User: The target is a putative transcriptional regulator from Idiomarinaceae.

Target sequence: MQNAISICKAFGDETRMQIMLMLFSAEELCVCELTAALDLSQPKISRHINILRGANLVESERRGQWMFYRIASSAPAWVDALLQSEQTQFGPALMRANERLSGMASRPSCC

Starting nanobody, numbered sequentially along the chain: DVQLVESGGGLVQPGGSLRLSCAASESSFRLNTMAWYRQGPGEQRELVAVIFSGGTPEYADSVKGRFTISRDNAKNMVYLLMSNLRPEDTAVYYCNRIFGGPWGQGTQVTVSS

Structure prediction before any mutation:
Amino acid sequence: MQNAISICKAFGDETRMQIMLMLFSAEELCVCELTAALDLSQPKISRHINILRGANLVESERRGQWMFYRIASSAPAWVDALLQSEQTQFGPALMRANERLSGMASRPSCC
Amino acid sequence: DVQLVESGGGLVQPGGSLRLSCAASESSFRLNTMAWYRQGPGEQRELVAVIFSGGTPEYADSVKGRFTISRDNAKNMVYLLMSNLRPEDTAVYYCNRIFGGPWGQGTQVTVSS
């Protein structure tokens, strides 16, 4: 059973909350999509992903040369409820993230 | 493959109104967080409005107060009510999940006298 304290500590960062909300909305994303959408360096995004994976909130899947991330199937049900509730608070940030990703539609595909 | 189908576009005069509709080609497809985008002539596609799965909307500044996004989860539909239309709103309008995958054909909105 995942420790609720460790899950809450993982959510206690604005970037990690945004990553989780993006994965909640899109179901899966690769690191390059997250870096483009959040306008952060790949090392920073990878560090945050590793924290989320350490809390068993995110799982990965390799497809060819690319790594895809999704919310872990083992995550407790209350995590989904938290993310659904937090979408409103992060609405403008999610719109900005989407604009960055959409504006880079001609960038090399991760898939 | 599921496709998103946009409809409701047309030619309107400045100050007019239109309601766009968005449906998935299969009723089992979950819409989750949905958005409307538009692409004007020679422009990049831009986000116009978002509606979260719980129904809360967010809007681009350029359309706040004029456009209303809504959803009907029972019908698996998303709508964009556009009021007080301006020539600058002329574009092909697309719906998609936020951060989402393939694009539909879109629906053309033309605002001209």
């Amino acid at each position: 059973m995942q420790n609720a304290i460790s899950i809450c500590k993982a959510f206690g960062d604005e970037t990690r909350m945004q990553i989780m909300l993006m994965l909640f909305s899109a179901e899966e994303l690769c690191v390059c999509e997250l870096t483009a959408a959040l306008d952060l360096s790949q090392p920073k995004i990878s560090r945050h992903i590793n924290i989320l994976r350490g809390a068993n909130l995110v799982e990965s899947e390799r497809r060819g040369q690319w790594m895809f991330y999704r919310i872990a199937s083992s995550a407790p049900a209350w995590v989904d409820a938290l993310l659904q509730s937090e979408q409103t608070q992060f609405g403008p940030a999610l719109m900005r993230a989407n604009e960055r990703l959409s504006g880079m539609a001609s960038r090399p595909s991760c898939c | 493959d599921v496709q998103l189908v946009e409809s409701g576009g047309g030619l309107v005069q400045p100050g007019g109104s239109l309601r766009l509709s968005c449906a998935a080609s299969e009723s089992s497809f979950r819409l989750n967080t949905m958005a409307w985008y538009r692409q004007g002539p020679g422009e990049q596609r831009e986000l116009v409005a978002v509606i979260f799965s719980g129904g809360t909307p967010e809007y681009a500044d350029s359309v706040k107060g004029r456009f209303t996004i809504s959803r009907d989860n029972a019908k698996n539909m998303v709508y964009l009510l556009m009021s007080n239309l301006r020539p600058e709103d002329t574009a092909v309008y697309y719906c998609n999940r936020i951060f989402g995958g393939p694009w539909g054909q879109g629906t053309q909105v033309t605002v001209s006298s």

Reply: All structures and effects on binding here are model predictions, untested by any assay.

User: Round 1 changes the binder's N to D at position 32 in CDR1 and F to I at position 99 in CDR3. What happens?

Reply: Predicted binding is weaker, so the starting design remains the parent. Binder N32 only grazes target F24 and S25, whereas F99 nestles among target M22, S25, A26, L94, A97, N98 and L101. The variant cannot be placed reliably. Losing the ring from that largely nonpolar pocket is the likelier cause, though neither substitution is isolated.

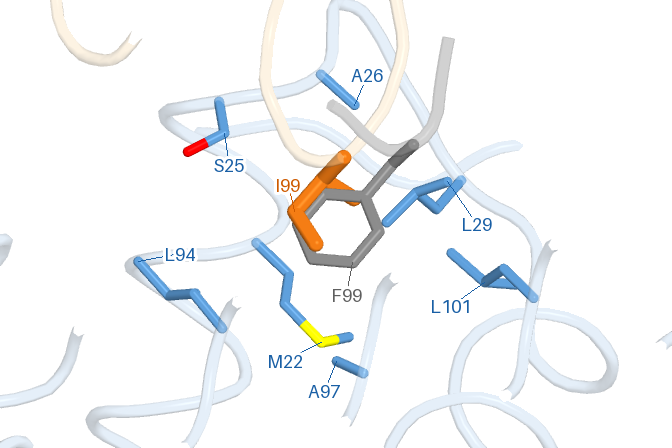
F to I at position 99 near target M22, A26, L94 and L101, with the old side chain gray, the new one orange and target residues blue. Throughout, dashed lines are the polar contacts of just the one model drawn; the description keeps to bonds found in a majority of the models.

User: Round 2 makes S to T at position 53 and T to S at position 56, both in CDR2, plus I to F at position 98 in CDR3?

Reply: This is expected to enhance affinity and becomes the parent. Binder F98 keeps the isoleucine's contacts with target L94 and N98 and adds S25 and M95. T53 loses the serine's hydrogen bond to target Q87, while S56 retains one to target T88. The ring's wider coverage may explain the gain, but the three substitutions share the credit.

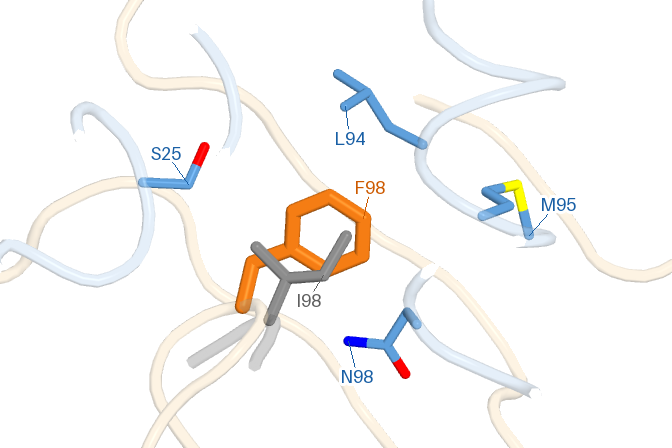
I to F at position 98, with target S25, L94, M95 and N98.

User: What about N to L at position 32 in round 3?

Reply: Predicted binding is about the same, and the parent stays. Binder N32 now hydrogen-bonds to the backbone of target F24. Leucine cannot do that and finds no lasting contact, which suggests the bond contributes little.

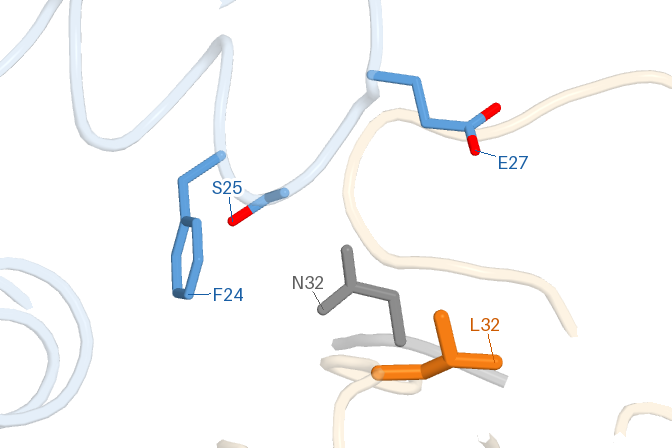
N to L at position 32, with target F24, S25 and E27.

User: Round 4 is T to Q at position 53.

Reply: Little change in affinity is expected, so it is not kept. Binder T53 skims target Q84 and Q87, while the longer glutamine reaches target F24. Binder S56 loses its hydrogen bond to target T88, so gain and loss may cancel.

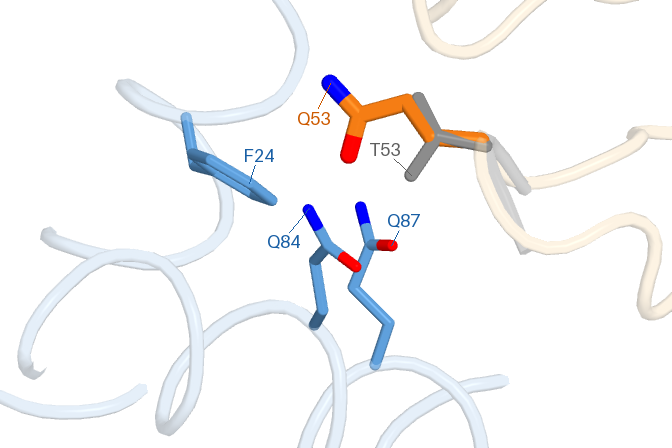
T to Q at position 53, with target F24, Q84 and Q87.

User: And round 5, with G to A at position 54 and E to N at position 58 in CDR2, plus F to N at position 98?

Reply: Predicted binding holds roughly level, and the parent stands. Binder A54 scarcely meets the target, and N58 lies against target G91 and M95 as the glutamate does. The binder's N98 leaves the L94 and M95 patch, touching target A26 and hydrogen-bonding to E27. Several hydrogen bonds elsewhere disappear, but the new contacts may compensate.

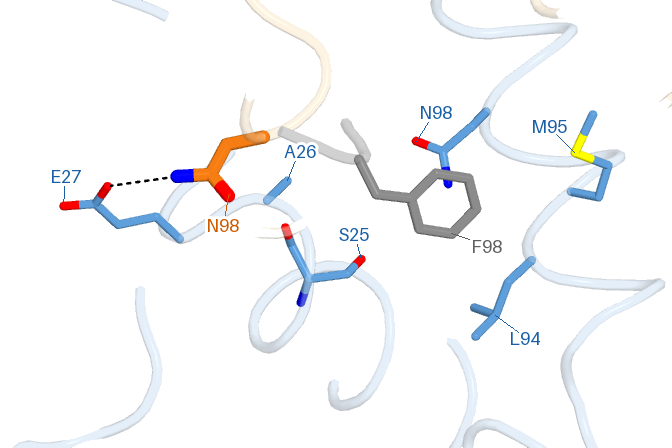
F to N at position 98, with target A26, E27, L94 and M95.

User: Round 6 tries F to N at position 52 in CDR2, with F to N at position 99 and G to D at position 101 in CDR3.

Reply: Predicted binding is far weaker, and the set is dropped. In the parent, binder F52 rests against target Q87, G91 and L94, F99 fills its pocket, and G101 has no stable contact. No dependable binding pose emerges, plausibly because small polar amides cannot replace two large nonpolar rings.

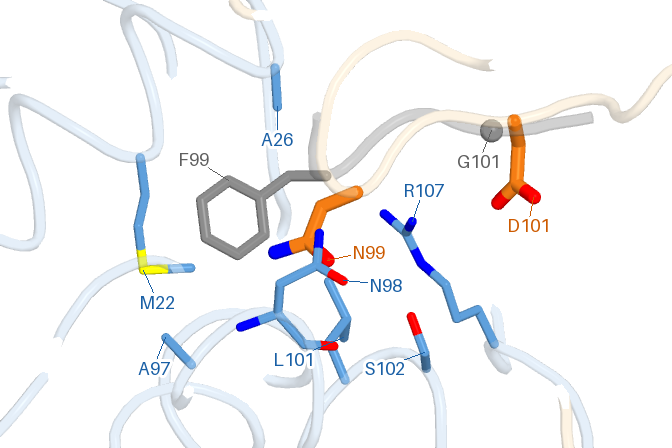
F to N at position 99 and G to D at position 101, overlaid on the parent's pose near target M22, A26, L101 and R107.

User: Round 7 is N to D at position 32 on its own?

Reply: Affinity is expected to be essentially unchanged, and the parent is retained. Like leucine, aspartate gives up the bond to target F24's backbone at no apparent cost. That points to position 99 as the trouble in round 1, although the parent differs.

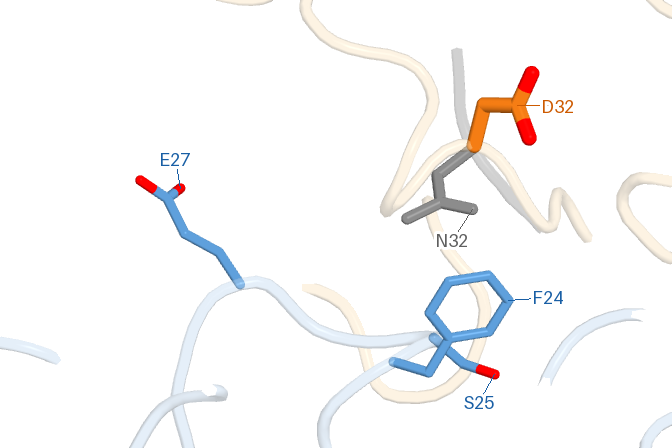
N to D at position 32, with target F24, S25 and E27.

User: How does G to N at position 54 fare in round 8?

Reply: Predicted binding is stronger, making this the new parent. Glycine only brushes target Q84. Binder N54 leans on that residue and hydrogen-bonds to its backbone and to target T88, while its own backbone bonds to Q87. Binder T53 also gains a bond to target Q87. An amide, able to both donate and accept hydrogen bonds, seems well suited to this polar stretch of helix.

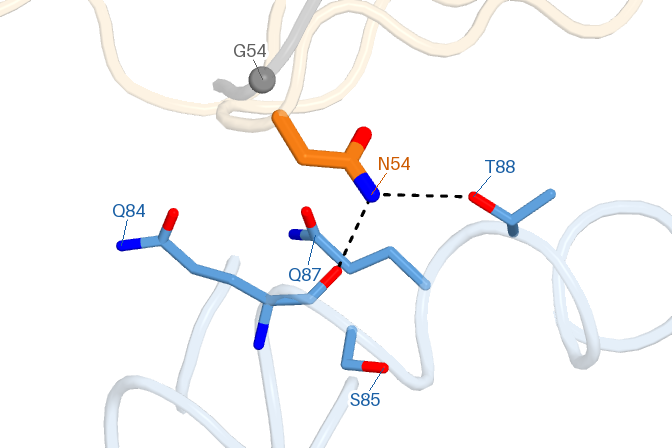
G to N at position 54, with target Q84, Q87 and T88.

User: Round 9 changes T to S at position 33, in CDR1.

Reply: No real shift in affinity is expected, and the parent keeps threonine. Binder T33 hydrogen-bonds to target Q87, whereas serine only grazes S25 and Q87. Binder N32 and F98 lose contacts too, so the contacts do not explain the even result.

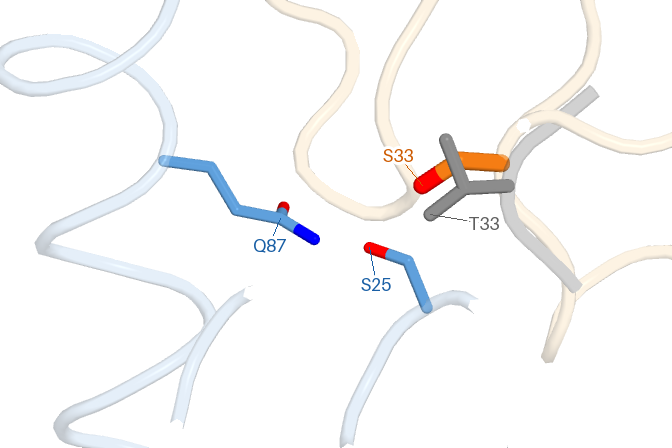
T to S at position 33, with target S25 and Q87.

User: What does F to M at position 98 do in round 10?

Reply: It is expected to reduce affinity and is set aside. Methionine still touches target L94, M95 and N98, but the backbone hydrogen bond to that N98 goes. Binder V50 and F52 also lose their contacts with target M95 and L94, respectively. The rigid ring may support its neighbours better than a flexible chain does.

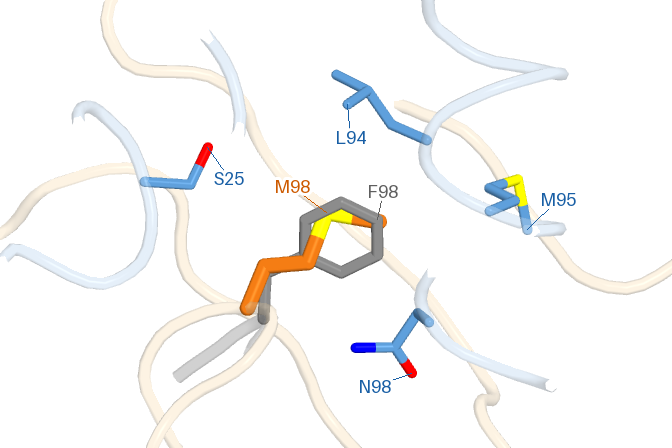
F to M at position 98, with target L94, M95 and N98.

User: Round 11 is F to Q at position 99.

Reply: Predicted binding is much weaker, so phenylalanine stays. Glutamine abandons the pocket for target F24 and Q84, and the whole pose shifts. Binder Y37 loses its hydrogen bond to target N98, and binder D61 lands near the like-charged target E99. This single substitution suggests that the F99 ring anchors the interface.

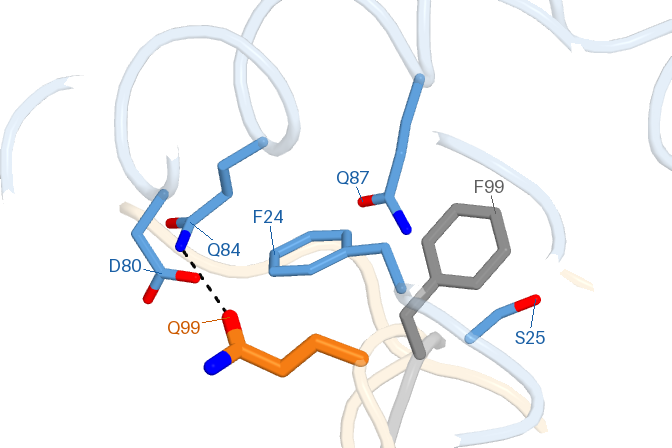
F to Q at position 99, with the parent overlaid on the new pose near target F24, Q84 and Q87.

User: And E to D at position 58 in round 12?

Reply: The substitution is expected to reduce affinity and is not carried forward. Binder E58 spans target G91, P92 and M95, while the shorter aspartate reaches only M95, and nearby CDR2 contacts loosen. Length alone is a doubtful explanation, since the equally short asparagine is tolerated in round 5, albeit with other substitutions. Holding the charge closer in may matter.

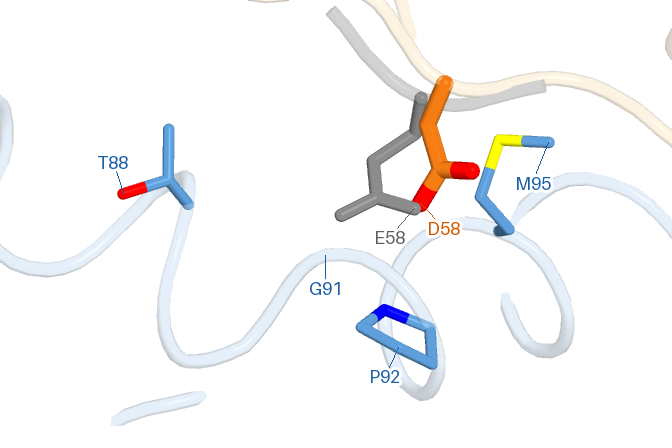
E to D at position 58, with target G91, P92 and M95.

User: Round 13 combines N to Q at position 32, N to D at position 54 and F to Y at position 98.

Reply: Together they are expected to reduce affinity sharply, leaving the parent in place. Binder Q32 loses touch with the target, and D54 forfeits the asparagine's hydrogen bonds, merely skimming target T88. Y98 bonds to the backbone of target L94 and M95, but binder V50 and F52 lose nonpolar contacts. Aspartate's side chain cannot donate hydrogen bonds, making it one suspect, though the blame cannot be divided.

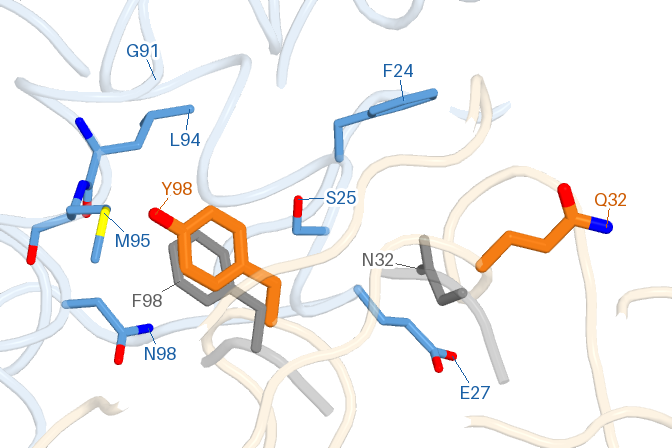
F to Y at position 98 and N to Q at position 32, with target F24, S25, L94 and M95.

User: Round 14 pairs N to D at position 54 with F to N at position 99?

Reply: Predicted binding is far weaker, and both are discarded. The model finds no convincing arrangement for the complex. The pair removes both the amide facing target Q84 and T88 and the ring in the pocket, and either loss could contribute.

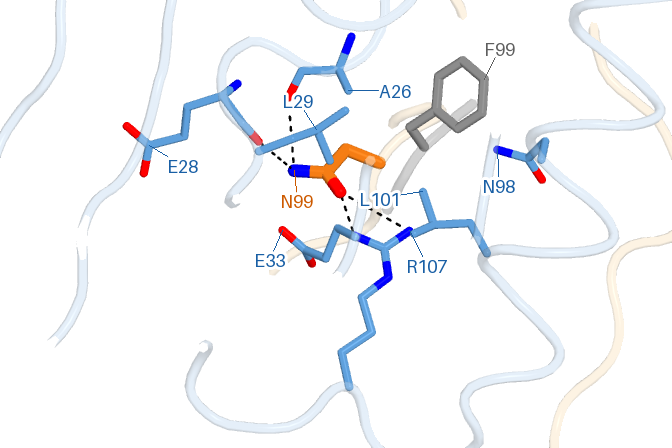
F to N at position 99, with target A26, N98, L101 and R107.

User: What about F to W at position 98 in round 15?

Reply: Predicted binding is weaker, so the parent is unchanged. Tryptophan touches target L94 and N98 but loses M95 and the backbone bond to N98, while binder T53 loses its bonds to target Q87. The bulkier ring may nudge CDR2 out of place.

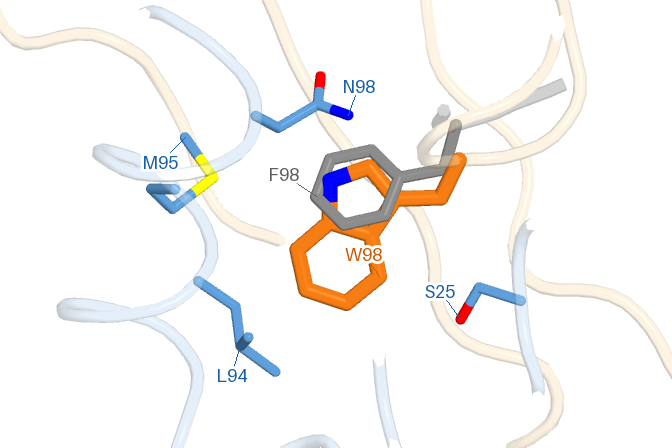
F to W at position 98, with target L94, M95 and N98.

User: Round 16 brings S to R at position 56 and, in CDR3, G to K at position 100.

Reply: A large drop in affinity is expected, and neither is kept. Binder R56 touches target T88 without the serine's hydrogen bond. K100 meets target A26, whereas glycine only brushes R107. Binder T53 and N54 lose their backbone bonds to target Q87. Crowding by the long side chains is plausible, as is repulsion between the lysine and target R107.

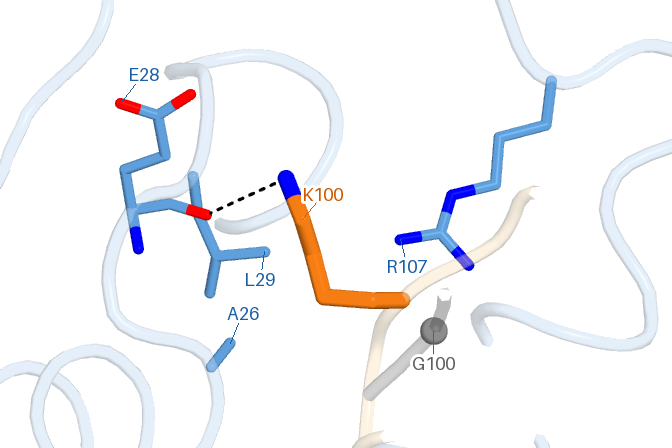
G to K at position 100, with target A26, E28 and R107.

User: Round 17 has F to S at position 29 in CDR1 and G to N at position 100.

Reply: The pair is expected to enhance affinity and becomes the parent. Binder position 29 has no lasting target contact before or after, and N100 grazes target R107 just as glycine does. Binder T33 even loses its bond to target Q87, and F99 its contact with L94. The contacts do not account for this gain.

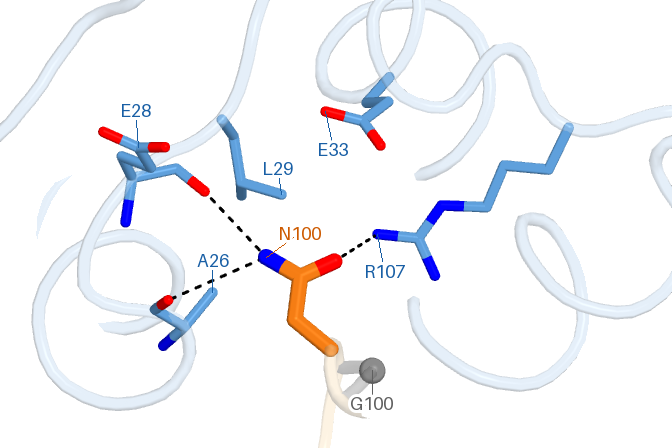
G to N at position 100, with target A26, E28 and R107.

User: Round 18 makes T to Q at position 33, T to H at position 53 and N to L at position 54.

Reply: Predicted binding is much weaker, and the parent holds. Binder Q33 trades a hydrogen bond to target S25 for contacts with F24 and Q87. H53 and L54 both rest against target Q84, without their predecessors' hydrogen bonds. Bulk appears a poor replacement for this polar network, though no single substitution can be blamed.

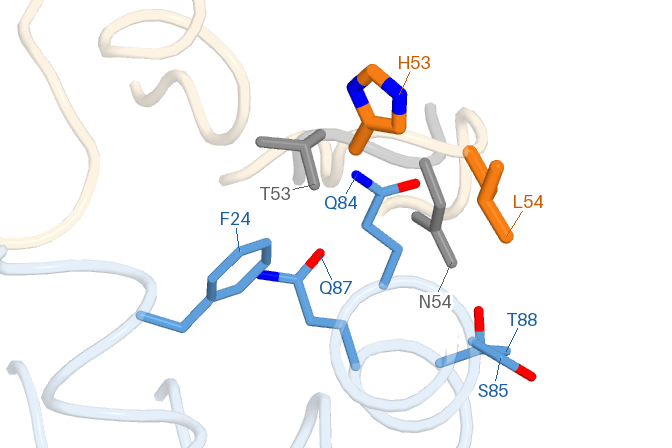
N to L at position 54 and T to H at position 53, with target Q84, Q87 and T88.

User: Which design is best overall?

Reply: The round 17 design, whose predicted binding is far stronger than the start's, with a confidently modelled interface. It carries S29, T53, N54, S56, F98 and N100.

Final sequence: DVQLVESGGGLVQPGGSLRLSCAASESSSRLNTMAWYRQGPGEQRELVAVIFTNGSPEYADSVKGRFTISRDNAKNMVYLLMSNLRPEDTAVYYCNRFFNGPWGQGTQVTVSS

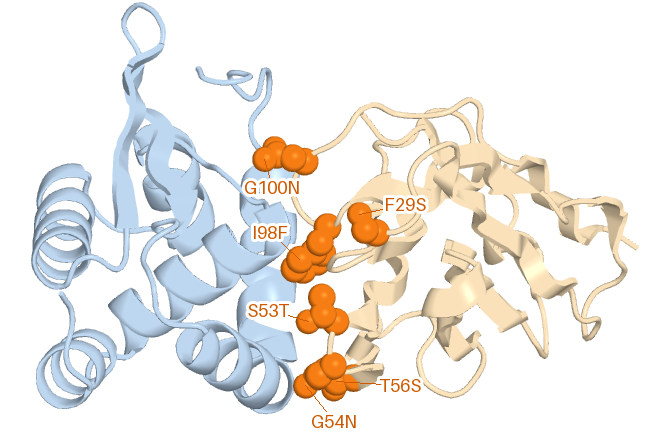
The final complex, with the target pale blue, the binder pale orange and side chains that differ from the start as orange spheres.

User: What does this target want from a binder?

Reply: The predictions favor a nonpolar core with a polar rim. Binder F99 fills the pocket around target M22, A26, A97 and L101, while F98, F52, V50 and L47 cover the helix around target L94 and M95. At the rim, binder N54 and T53 supply hydrogen bonds to target Q84, Q87 and T88, and E58 reaches across target G91, P92 and M95. Binder position 32 is tolerant, and position 33 accepts serine or threonine.

The predictions argue against replacing F99, and against methionine or tryptophan at position 98 or aspartate at 58. Less certainly, since these appear only in combinations, they disfavor aspartate or leucine at 54 and long, positively charged side chains at 56 and 100.